# Reading a nanobody interface through side-chain replacements

The target is a bacterial CSD domain-containing protein.

Target sequence: MQGKVKMFNQEKGYGFITLEDGRDVFFHYSQLMMEGFKTIDADAKVEFELVETERGLQAHNIVKL

Starting nanobody, numbered sequentially along the chain: DVQLVESGGGLVQPGGSLRLSCAASGRISSDDVMGWFRQAPGKEREFIGAIALEEGITYYALSEYGRFTISRDNSKNTLYLQMNSLRPEDTAVYYCAALDIALFWDLDAEAYWGQGTLVTVSS

The two are predicted to dock like this:
Amino acid sequence: MQGKVKMFNQEKGYGFITLEDGRDVFFHYSQLMMEGFKTIDADAKVEFELVETERGLQAHNIVKL
Amino acid sequence: DVQLVESGGGLVQPGGSLRLSCAASGRISSDDVMGWFRQAPGKEREFIGAIALEEGITYYALSEYGRFTISRDNSKNTLYLQMNSLRPEDTAVYYCAALDIALFWDLDAEAYWGQGTLVTVSS
């Protein structure tokens, strides 16, 4: 699944990704797949796994493209 | 010391529309997420969707077919759920909830809950 980071709140450790169909999906910073400090800029293009949870869709295993 | 009171439930015909309201009193922080859940008889509570209050970003359950829309009246601390094209399987008690967004992924984190409003979709 591909999308674009809508925002990332580094202080609170969460963000949203906008899908190609315009829906927004929540992610926790722990799902950012990078070495070192986990952060990502708005508008970054990403690939991820879409996972259904009890609190809705979440993006997992997020890789910056 | 947040209180959430849902209203607007009732009996509606299949294909009808209904707007639920959740009035929040007490402290609601910009760091909170507010959302809607429902529980049908004999089923577990199901997430519908939520809004991140600071960003104004809404997000919905995977099973949502675009029939439900969440919105907020900033001036009244009120969350809305607009439900269209209602079906009998939408019959449930609908709950409003509030939670710090930083805890949203933690299913064991305590949330503030309203008492619920019943929606019955039947001919």

Every structure and outcome here is a computed prediction, not a laboratory measurement.

## 1. Phe104Trp

The binder's Phe104, in CDR3, rests against the target's Phe26 and Arg55, and its backbone hydrogen-bonds to that arginine. Against the starting design, the advantage in predicted binding goes to Phe104Trp, which becomes the parent for subsequent designs.

Tryptophan keeps those contacts and adds a hydrogen bond to Arg55's backbone. Its broader ring and its NH donor, which phenylalanine lacks, probably work together.

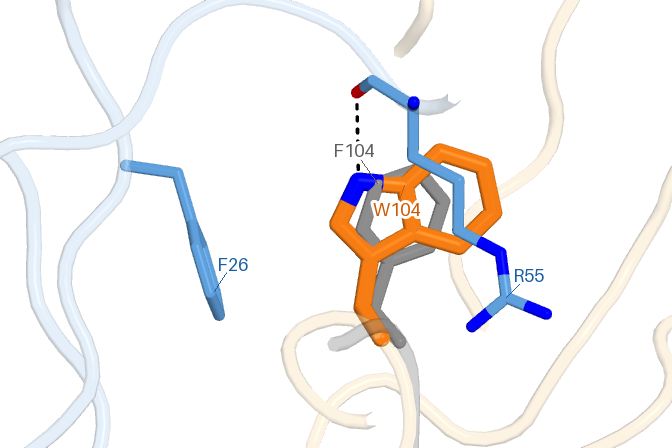
Phe104Trp, with the old side chain gray, the new one orange, and the target's Phe26 and Arg55 blue. The close-ups each come from a single predicted structure, whose polar contacts are dashed; some don't hold up in repeat predictions, and the text doesn't count them.

## 2. Glu55Asp + Trp105Tyr

In CDR2, Glu55 touches the target's Met7 and Tyr14, hydrogen-bonding to the latter. In CDR3, Trp105 meets target Phe26 and His28, hydrogen-bonding to the histidine. The predicted verdict is essentially unchanged binding, so the parent stays.

Asp55 retains only the Tyr14 bond, and Tyr105 only the packing against His28. The lost contacts apparently matter little.

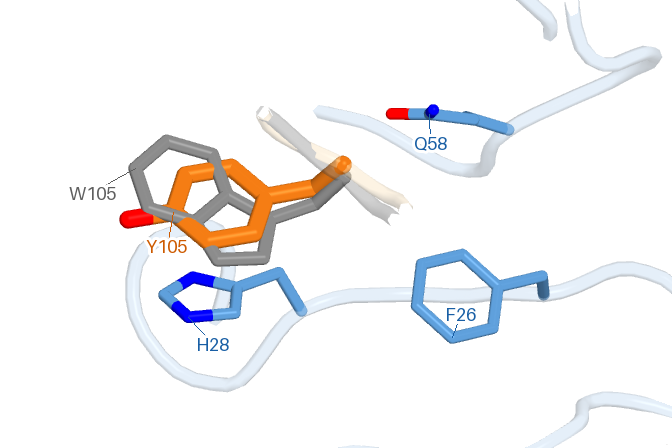
Trp105Tyr beside the target's Phe26, His28 and Gln58.

## 3. Ile57Trp

Ile57, in CDR2, lies across the target's strand residues Lys6, Phe16 and Asp24. Should it become tryptophan, recognition is predicted to deteriorate, and the parent is kept.

Trp57 trades Asp24 for target Met7. New contacts form elsewhere, but binder Ala52 leaves target Phe16, and binder Asp100 loses its salt bridge to target Lys12. The bulky ring may force its neighbors to resettle.

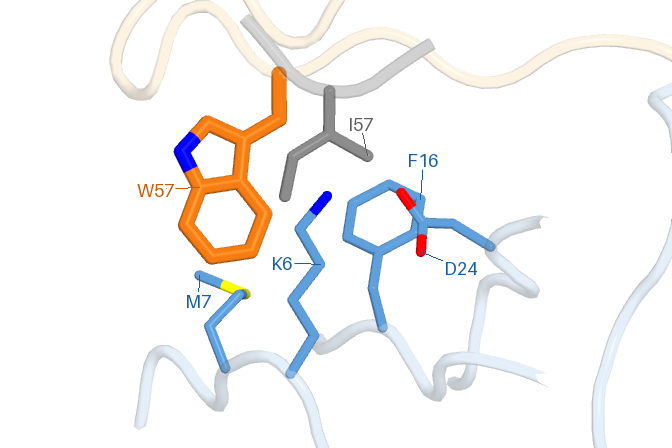
Ile57Trp among the target's Lys6, Met7, Phe16 and Asp24.

## 4. Trp105Tyr

Binder Trp105, which contacts target Phe26 and His28, now changes alone. In predicted binding, variant and parent tie, and tryptophan stays.

Tyrosine reaches both target rings without hydrogen-bonding to His28, suggesting that this bond is dispensable.

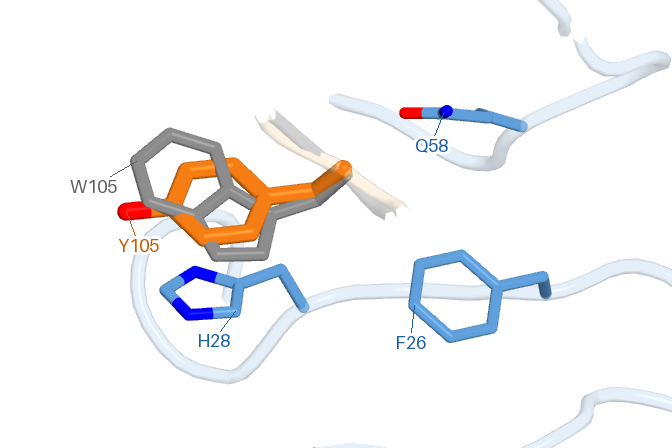
Trp105Tyr with the target's Phe26, His28 and Gln58.

## 5. Ala109Gln

Ala109, in CDR3, hydrogen-bonds to target Arg55 through its own backbone. The computed verdict on Ala109Gln is about the same binding, and it is not adopted.

The bond persists, as one might expect of a contact that does not use the replaced side chain.

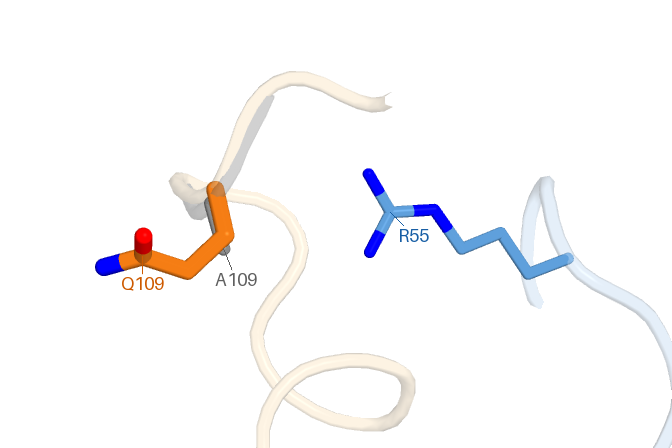
Ala109Gln near the target's Arg55.

## 6. Glu55Val + Leu99Ser

Binder Glu55 engages target Met7 and Tyr14, while CDR3's Leu99 only grazes target Arg55. With both replaced, recognition is expected to continue much as before. The parent stands.

Val55 makes only glancing contacts, Ser99 has no lasting ones, and binder Trp104 slips off target Phe26. However, binder Glu54 now hydrogen-bonds to target Asn9 and Tyr14, which may compensate.

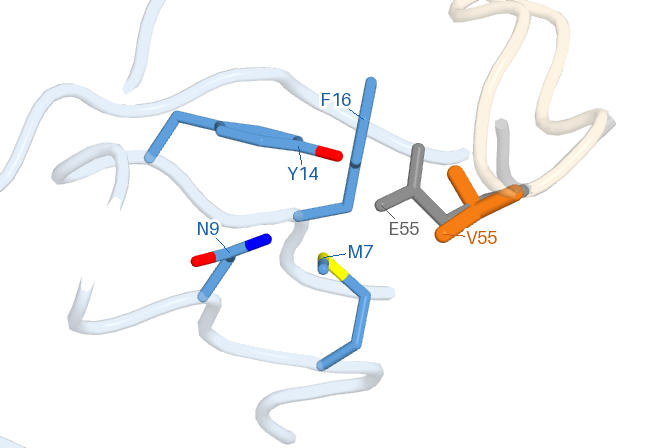
Glu55Val facing the target's Met7, Asn9, Tyr14 and Phe16.

## 7. Trp104Phe + Trp105Tyr

These adjacent CDR3 tryptophans together cover the target's Phe26, His28 and Arg55. Compared with the double replacement, the parent has the advantage in modelled binding and is retained.

Phe104 cannot hydrogen-bond to Arg55's backbone, and Tyr105 touches only His28. Since Trp105Tyr alone is neutral, position 104 is the likelier cause.

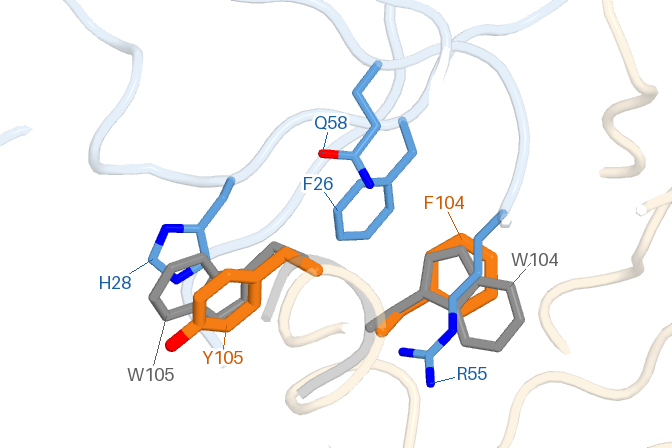
Trp104Phe + Trp105Tyr against the target's Phe26, His28, Arg55 and Gln58.

## 8. Glu55Trp

A large aromatic replaces binder Glu55 beside target Met7 and Tyr14. The verdict is little change in predicted binding, so glutamate remains.

Trp55 leans on Met7 alone, and binder Glu54 again bonds to target Asn9 and Tyr14. That backup may help position 55 tolerate such different side chains.

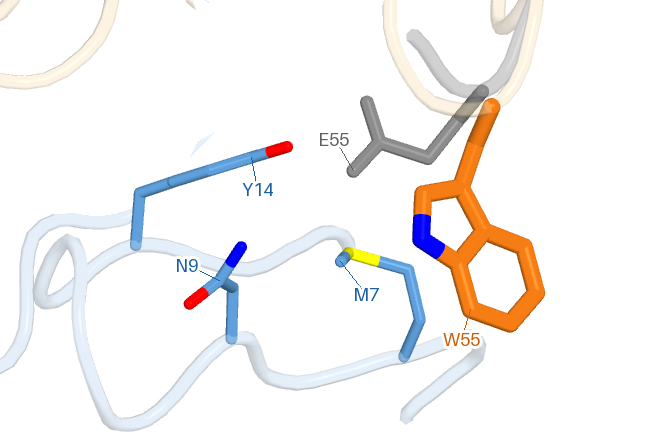
Glu55Trp beside the target's Met7, Asn9 and Tyr14.

## 9. Tyr59Leu + Ala109Tyr

CDR2's Tyr59 sits against target Phe16, and binder Ala109 makes its backbone bond to target Arg55. Should both replacements be made, recognition is predicted to improve. This design becomes the parent.

Leu59 reaches target Asp24 and Val25 as well as Phe16, and Tyr109 preserves the backbone bond. Binder Glu55 also meets Phe16, although binder Asp100 loses its salt bridge. Closer packing around Phe16 could explain the gain, but neither replacement is tested alone.

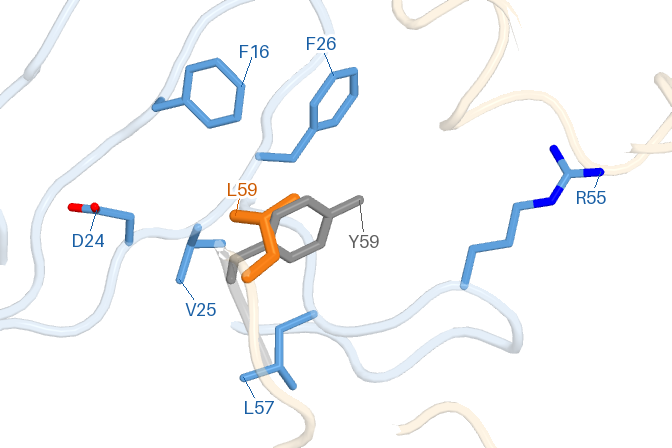
Tyr59Leu with target residues including Phe16, Asp24 and Val25.

## 10. Glu55Met + Trp104Tyr

Binder Glu55 now touches target Met7, Tyr14 and Phe16, while binder Trp104 holds target Phe26 and Arg55. Predicted binding favors the parent over this pair, which is dropped.

Met55 keeps only Met7. Tyr104 reproduces tryptophan's contacts, including the bond to Arg55's backbone, so that bond alone guarantees little. Given position 55's earlier tolerance, the smaller ring at 104 is a plausible but unproven cause.

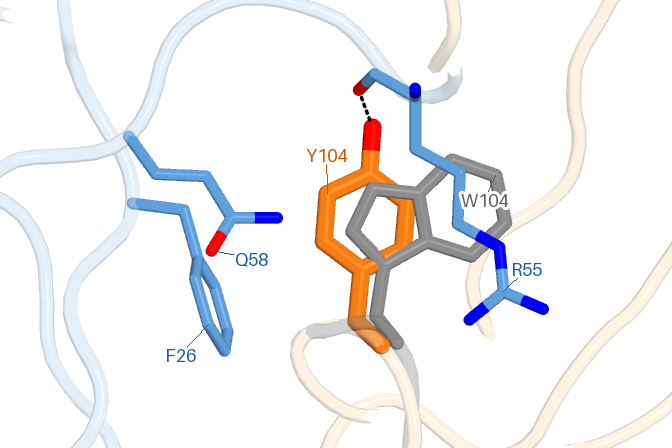
Trp104Tyr beside the target's Phe26, Arg55 and Gln58.

## 11. Ile57Ser + Ile101Arg

Binder Ile57 covers target Lys6, Phe16 and Asp24, and CDR3's Ile101 nestles among target Tyr14, Phe16 and Phe26. The computed verdict is greatly reduced binding, and both isoleucines stay.

Ser57 hydrogen-bonds to Lys6 and Asp24, and Arg101 to Tyr14, but neither covers the phenylalanines. Arg101 also brings positive charge close to target Lys12. The new bonds probably cannot repay the repulsion and lost hydrophobic contact.

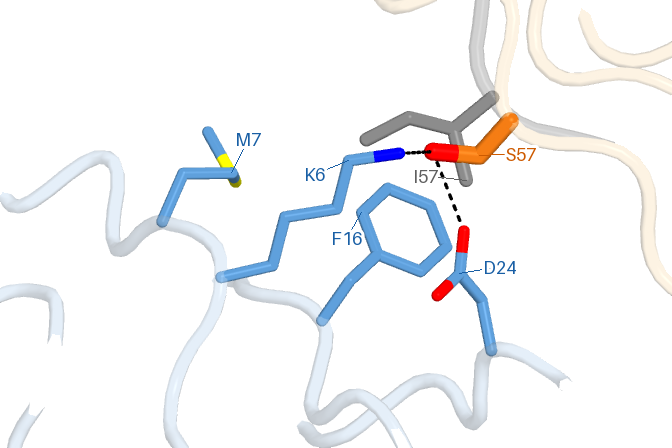
Ile57Ser among the target's Lys6, Met7, Phe16 and Asp24.

## 12. Leu99Ile

Binder Leu99 only brushes target Arg55. If it becomes isoleucine, recognition is expected to deteriorate, so leucine is kept.

Ile99 touches Arg55 just as lightly, and the contacts do not explain the decline. Branching closer to the backbone might disturb CDR3's shape.

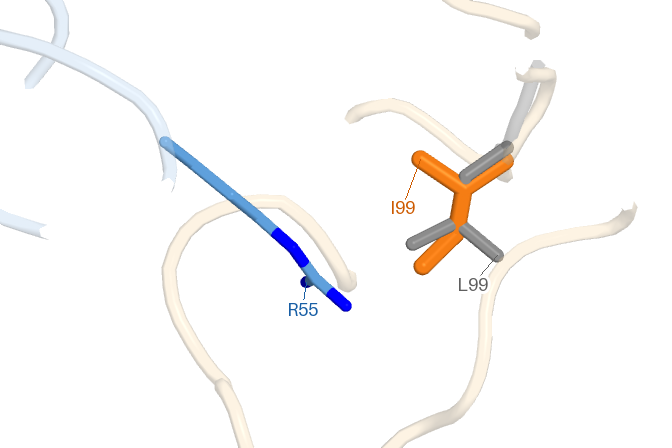
Leu99Ile near the target's Arg55.

## 13. Leu59Tyr + Trp105Tyr

Binder Leu59 contacts target Phe16, Asp24 and Val25, and binder Trp105 spans target Phe26 and His28. Against this variant, the parent wins on predicted binding and remains.

Tyr59 exchanges Asp24 and Val25 for Phe26, which binder positions 104 and 105 both leave. Because Trp105Tyr is neutral on an earlier parent, suspicion falls on Tyr59.

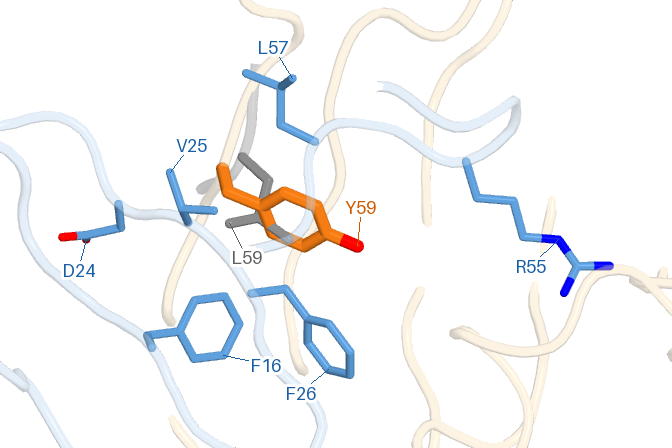
Leu59Tyr with target residues including Phe16, Asp24, Val25 and Phe26.

## 14. Asp31Gln + Leu99Phe

Asp31, in CDR1, forms a salt bridge with target Lys12, while binder Leu99 skims target Arg55. The verdict is a large fall in predicted binding, and neither replacement is kept.

Neither new residue holds a stable target contact, and binder Trp104's backbone loses its bond to Arg55. Binder Asp32 takes over the salt bridge, hinting that bulk at 99 contributes, though the two effects cannot be separated.

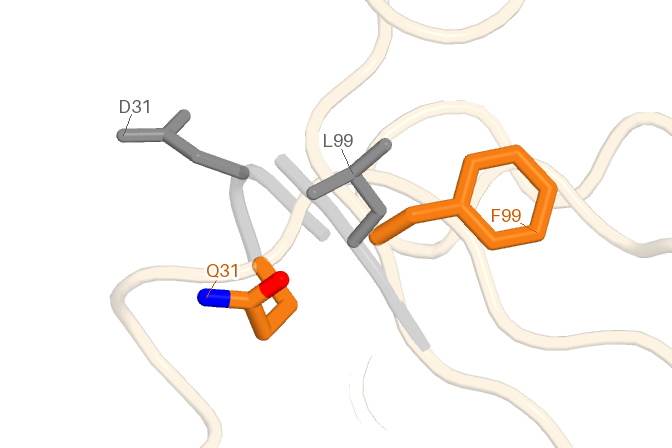
Asp31Gln + Leu99Phe, with the old binder overlaid on the new pose and no target residue near enough to draw.

## 15. Glu54Lys + Leu59Phe

The binder's Glu54, in CDR2, has no consistent target partner, while its Leu59 meets target Phe16, Asp24 and Val25. With both replaced, recognition is predicted to improve, making this the parent.

Lys54 lightly touches target Asn9 and Tyr14, Phe59 rests on Phe16 alone, and binder Asp100 regains its salt bridge to target Lys12. That bridge, or a ring without tyrosine's hydroxyl at 59, may help, but neither replacement can take sole credit.

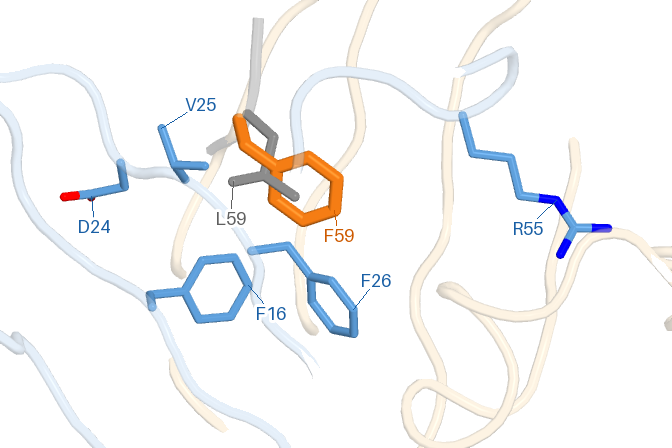
Leu59Phe with target residues including Phe16, Asp24 and Val25.

## 16. Trp104Phe

Binder Trp104 still lies against target Phe26 and Arg55. Between Trp104Phe and the parent, the advantage in computed binding goes to the parent, so tryptophan stays.

Phenylalanine preserves the packing but loses the bond to Arg55's backbone. This mirrors design 1 and again suggests that tryptophan's combination of size and donor suits the site.

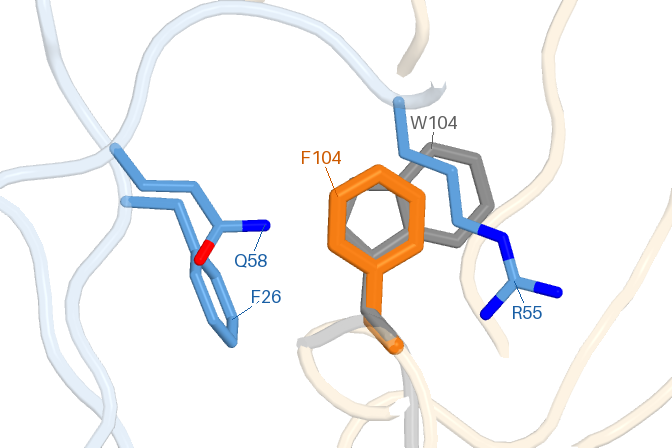
Trp104Phe beside the target's Phe26, Arg55 and Gln58.

## What this target wants

The best overall is design 15, carrying Glu54Lys + Tyr59Phe + Phe104Trp + Ala109Tyr. Its interface is confidently modelled, and its predicted binding is far better than the starting nanobody's.

Final sequence: DVQLVESGGGLVQPGGSLRLSCAASGRISSDDVMGWFRQAPGKEREFIGAIALKEGITFYALSEYGRFTISRDNSKNTLYLQMNSLRPEDTAVYYCAALDIALWWDLDYEAYWGQGTLVTVSS

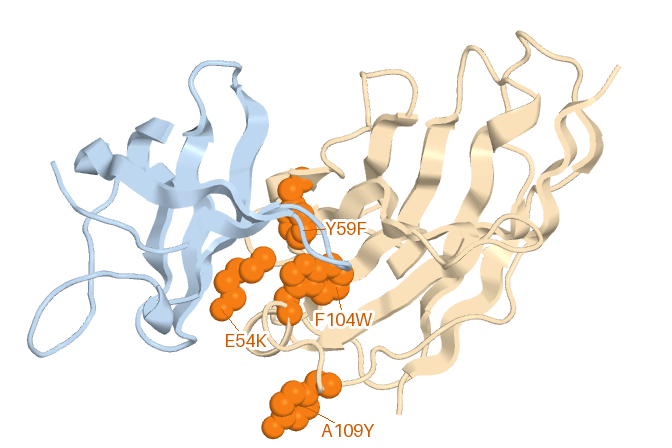
The final complex, with the target pale blue, the binder pale orange and side chains that differ from the start as orange spheres.

The predictions favor hydrophobic cover for the target's Tyr14, Phe16 and Phe26. On the binder, that means isoleucines at 57 and 101 and, judging from paired replacements, phenylalanine or leucine at 59. The clearest preference is tryptophan at 104, which joins binder Phe47, Leu107 and the CDR3 backbone around target Arg55. An acidic partner appears to suit target Lys12.

Binder positions 55 and 109 look permissive, and 105 accepts tyrosine or tryptophan. The predictions argue against tryptophan at 57, against making 57 and 101 polar together, and against isoleucine or possibly phenylalanine at 99, even though that position scarcely reaches the target.